# Mutating a minibinder against a tetratricopeptide repeat protein

The target is a tetratricopeptide repeat protein from Acidobacteriota: MLTQFLEQNPNDAFARYGLAMEYSNLGQTETALQQFSRLLELHPDYTNGYFMAAQTLAKAERNEEARAMLQKGLESARRTGNRHAQSEMQAMLDELS

The starting binder has 66 residues: SGRERGRELARLLLRHPRLSPEARRKLERILRELERRARAGDDRGAPQYDAIAAVAIVRAMRRLSR

The two are predicted to dock like this:
Amino acid sequence: MLTQFLEQNPNDAFARYGLAMEYSNLGQTETALQQFSRLLELHPDYTNGYFMAAQTLAKAERNEEARAMLQKGLESARRTGNRHAQSEMQAMLDELS
Amino acid sequence: SGRERGRELARLLLRHPRLSPEARRKLERILRELERRARAGDDRGAPQYDAIAAVAIVRAMRRLSR
Repeated sequence: MLTQFLEQNPNDAFARYGLAMEYSNLGQTETALQQFSRLLELHPDYTNGYFMAAQTLAKAERNEEARAMLQKGLESARRTGNRHAQSEMQAMLDELS
Repeated sequence: SGRERGRELARLLLRHPRLSPEARRKLERILRELERRARAGDDRGAPQYDAIAAVAIVRAMRRLSR
């Protein structure tokens, strides 16, 4: 059902977000990041995707990449007017510095 | 919106005859919380909660594919 769903709905942001997060929770960092990259390529304004990709990177102790992801997420939050996400990502960025 | 899509997918899965009782209970809790957040305009912890919801939905979809 999931594979068929994504074949028929290749641009579904929510399902790709869930797939990326499942791999992240399993500790399969590279596979998770590939799915986040696909999600954000297809949906560059999916602000939560940047934030959770950054958390995945930070959990793997890849803090420079996490900071770069957060900067992209702040741009997405600005474009979409999402002040709450902006505040959360700025706090994480400060914490990583 | 991603939260609207999450509620739509959860409702779809909840109608599936092969959904296990455990998965049903989890999706029902998730749907109630997503609806509460939407009604209250509650965005606190939204990235994390949306991720929990999305993972649960993806897992249910995968199990129903078997």

The site is mostly helical. Target residues L2, F5, F14, Y17, M21, F51 and M52 offer nonpolar surface, while D12, E22 and N48 offer polar partners. The binder meets them chiefly through its third helix. All structures and outcomes here are computed, not measured.

## R7I

If the binder carried R7I, would its predicted binding get stronger? Yes, it would. Neither arginine nor isoleucine at this first-helix position makes steady contact with the target, and binder L64 loses its packing on target M1, so the contacts do not explain the gain. R7I joins the working design, the best so far, against which each new variant is compared.

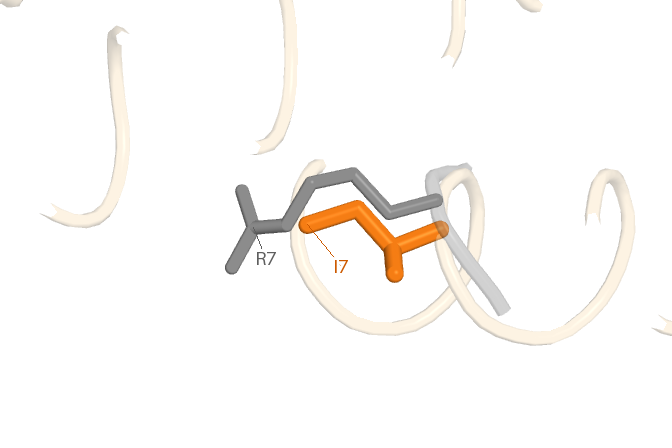
R7I, with the old side chain gray and the new one orange; target residues, blue in close-ups, are too distant to appear. Dashes in these pictures mark polar contacts in a single prediction; only those that persist from model to model count as bonds in the text.

## A46R

Is A46R expected to increase affinity? No, a large decrease is expected. In the third helix, alanine only grazes target N48, whereas arginine reaches target H84. Binder P47 loses target M52 and binder V58 loses target A15, suggesting that the long side chain disturbs the helix's seating despite contacts gained elsewhere.

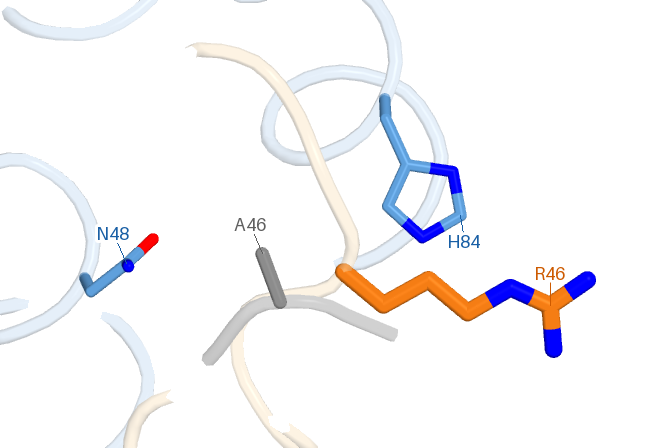
A46R with target N48 and H84.

## P47V

True or false: P47V weakens predicted binding. False; it barely shifts. Proline, early in the third helix, lies against target N48, F51 and M52 and makes a backbone hydrogen bond to Y17. Valine gives up that bond and M52 but reaches A85, apparently an even trade. Proline stays.

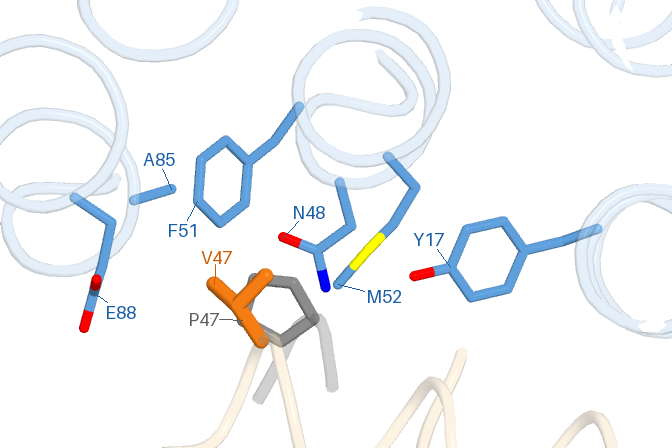
P47V with target Y17, N48, F51, M52, A85 and E88.

## G6E

Which way does predicted affinity move with G6E? Sharply downward. The first-helix glycine just brushes target F14, and with glutamate the complex cannot be modelled reliably. A charged side chain may not fit beside that aromatic ring.

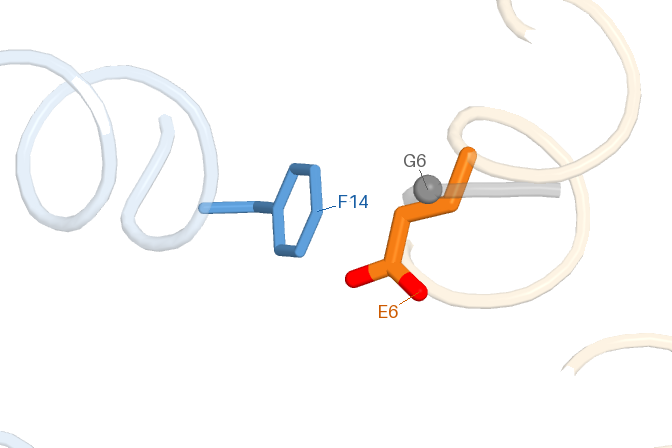
G6E with target F14.

## D50E

Would the D50E variant be preferred over the working design? Yes, it is predicted to bind better. This third-helix aspartate hydrogen-bonds to target N48 in the starting model, but in the working design only skims F14, Y17 and N48. Glutamate makes the bond, probably helped by its extra methylene. Binder M61, R62 and L64 also gain contacts with target M1 or L2. D50E is kept.

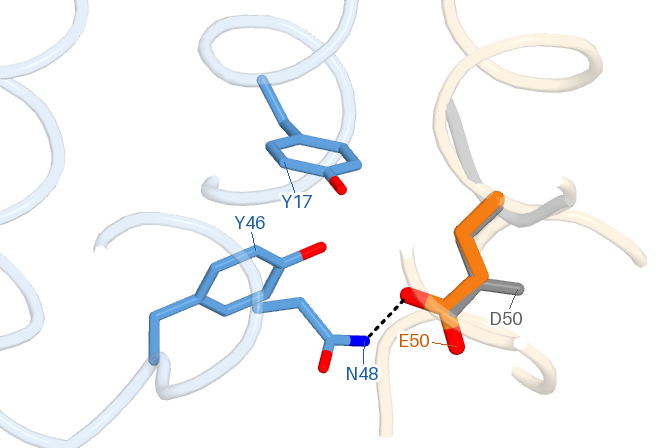
D50E with target Y17, Y46 and N48.

## R25A

Would swapping in R25A improve our binder? No, it is predicted to be a lateral move. Neither residue at this second-helix position engages the target steadily, and arginine is retained.

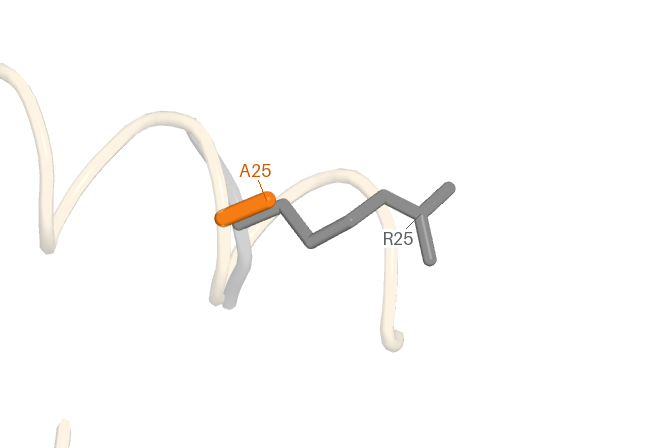
R25A, with no target residue near enough to draw.

## A54K

If the binder carried A54K, would its modelled binding strengthen? No, it would weaken greatly. Alanine, midway along the third helix, nestles against target F14 and Y17. With lysine, no dependable binding arrangement emerges, likely because this snug aromatic patch cannot house a long, charged side chain.

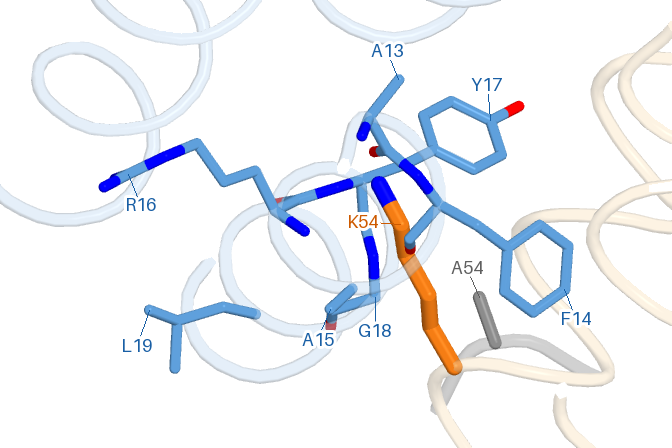
A54K laid onto the earlier design's pose, with target residues A13 through L19, including F14 and Y17.

## R5K

Is R5K expected to raise affinity? No, a decrease is expected. Both residues at this first-helix position form a salt bridge with target D12 and rest on F14, and binder E50 even gains contacts. The contacts leave the loss unexplained, though arginine's flat guanidinium may suit an acid and a ring better than lysine's amine does.

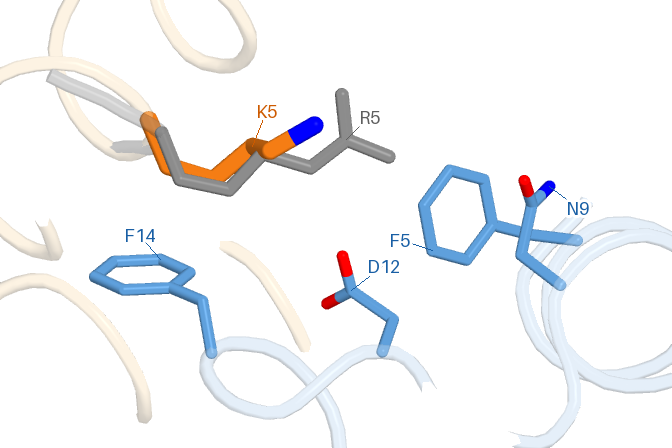
R5K with target F5, N9, D12 and F14.

## A51Y

True or false: A51Y makes a weaker binder in the prediction. True, much weaker. The third-helix alanine fits against target Y17 and M21. Tyrosine keeps M21 and hydrogen-bonds to N25 but loses Y17. Binder P47 also loses its bond to target Y17 and its packing on M52, and binder V55 leaves target M21. The ring seems to pry the surfaces apart.

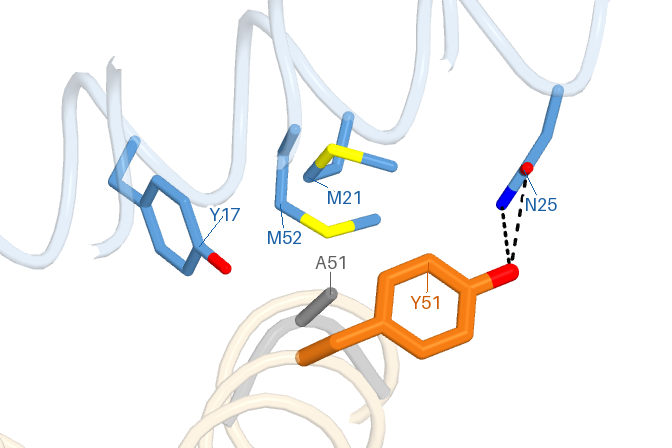
A51Y with target Y17, M21, N25 and M52.

## P47A

In which direction does P47A move computed affinity? Upward. Unlike valine, alanine preserves proline's backbone bond to target Y17 and its packing on N48, F51 and M52. Binder Q48 now reaches target M52 as well, so the smaller residue may let the helix settle closer. P47A is carried forward.

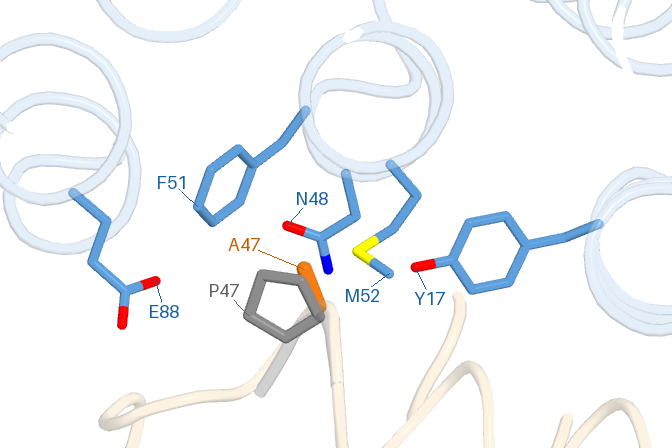
P47A with target Y17, N48, F51, M52 and E88.

## V55R

Would V55R be preferred for engaging the target? No, the working design is predicted to bind better. The third-helix valine lies on target M21 and E22. Arginine keeps both, reaches N25 and forms a salt bridge with E22. However, binder Q48 loses target M52, and binder M61 and R62 lose contacts with target L2. The new charge pair may come at the expense of fit along the helix.

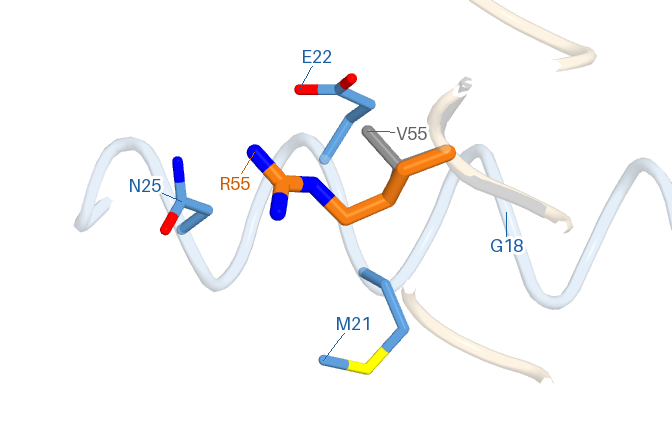
V55R with target G18, M21, E22 and N25.

## R44W

Would switching to R44W improve on the working design? No, it is a large predicted setback. Arginine, in the loop before the third helix, leans on target H84, which tryptophan hardly reaches. The rigid ring may be unable to follow the flexible arginine's path, although that lost contact alone may not explain so large a drop.

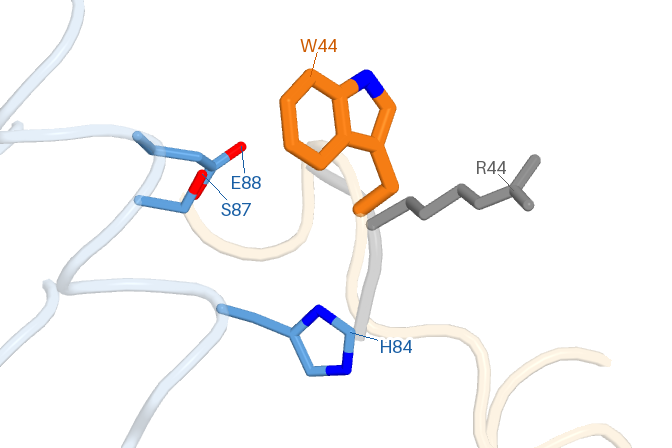
R44W with target H84, S87 and E88.

## V55A

If the binder carried V55A, would predicted binding tighten? No, it would weaken. Alanine still touches target E22 but falls short of M21, and binder R62 loses target L2, although binder A51 and V58 gain contacts. With both a longer and a shorter residue faring worse, valine's intermediate, nonpolar bulk appears well matched here.

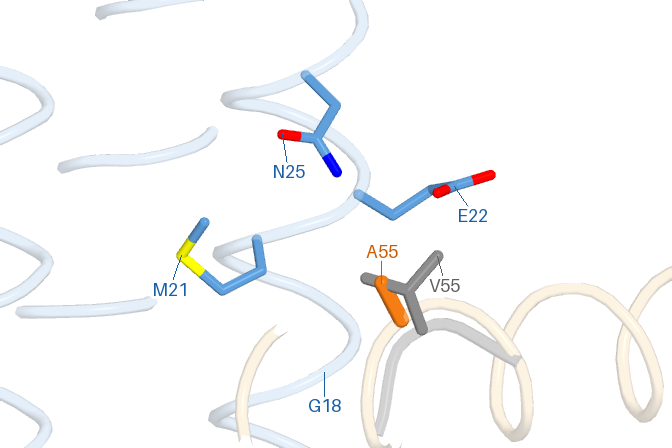
V55A with target G18, M21, E22 and N25.

## A47Y

Is A47Y expected to increase affinity? No, a steep fall is expected. Tyrosine keeps all of alanine's contacts and adds target E88. Yet binder Q48 loses target M52, binder V55 loses target E22, and binder M61 loses its backbone bond to target L2. Since proline and valine fare alike and alanine does better, this position seems to favor little bulk.

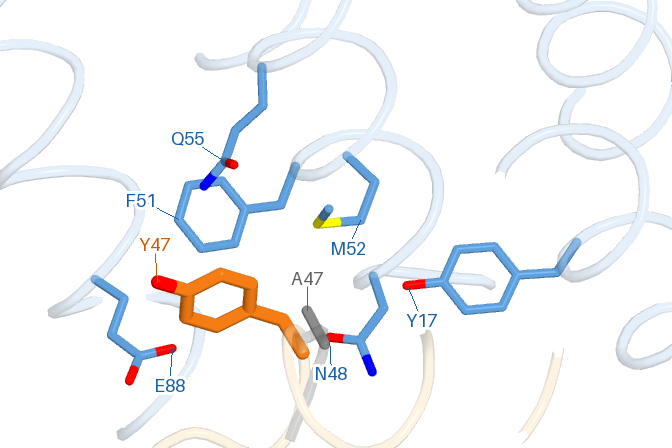
A47Y with target Y17, N48, F51, M52, Q55 and E88.

## L13Y

True or false: L13Y weakens modelled binding. False; it changes little. The first-helix leucine rests on target M1, whereas tyrosine only brushes F5. Binder M61 and R62 also lose contacts with the target's first residues, so this edge may be forgiving. Leucine stays.

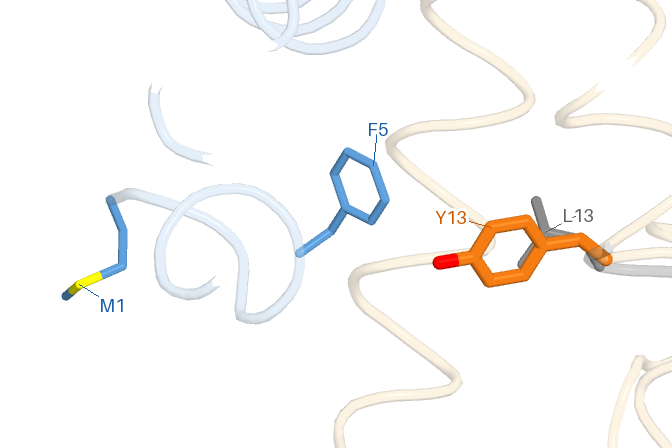
L13Y with target M1 and F5.

## L64I

Where does predicted affinity go with L64I? It stays about level. Near the end of the third helix, both isomers lie against target M1. Binder M61 gains a backbone hydrogen bond to target M1, while binder S65 loses its bonds to the backbone of target M1 and L2, perhaps offsetting it. Leucine remains.

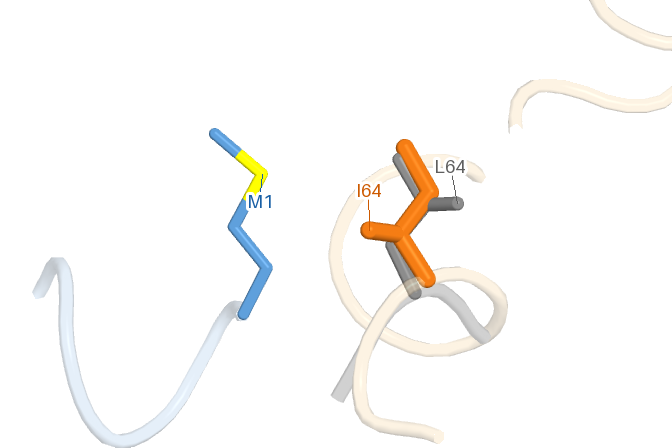
L64I with target M1.

## The final design

The best design is R7I+P47A+D50E, which is confidently modelled and predicted to bind far better than the start: SGRERGIELARLLLRHPRLSPEARRKLERILRELERRARAGDDRGAAQYEAIAAVAIVRAMRRLSR

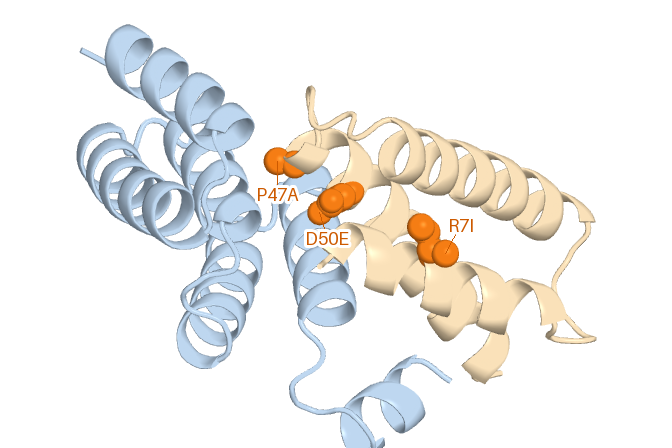
The final complex, with the target pale blue, the binder pale orange and the side chains changed from the start as orange spheres.

## What this target wants

The predictions favor a closely seated helix with small residues facing the target: alanine at binder position 47 against target N48, F51 and M52, and alanines at 51 and 54 against target F14, Y17 and M21. Binder position 55 favors a medium nonpolar residue such as valine, covering target M21. Binder I57, V58 and M61 extend the nonpolar face, though they are untested.

Around this core, the predictions favor binder E50 reaching target N48, binder R5 spanning target D12 and F14, and binder R44 on target H84. Binder R59 and R62, also untested, pair with target E22. Isoleucine is favored over arginine at binder position 7 for no evident interface reason, while positions 13, 25 and 64 tolerate the mutations tried.

The predictions argue against large or charged replacements at binder positions 6, 46, 47, 51 and 54, and against tryptophan at 44. A new salt bridge or hydrogen bond appears to be a poor bargain when it unsettles the rest of the helix.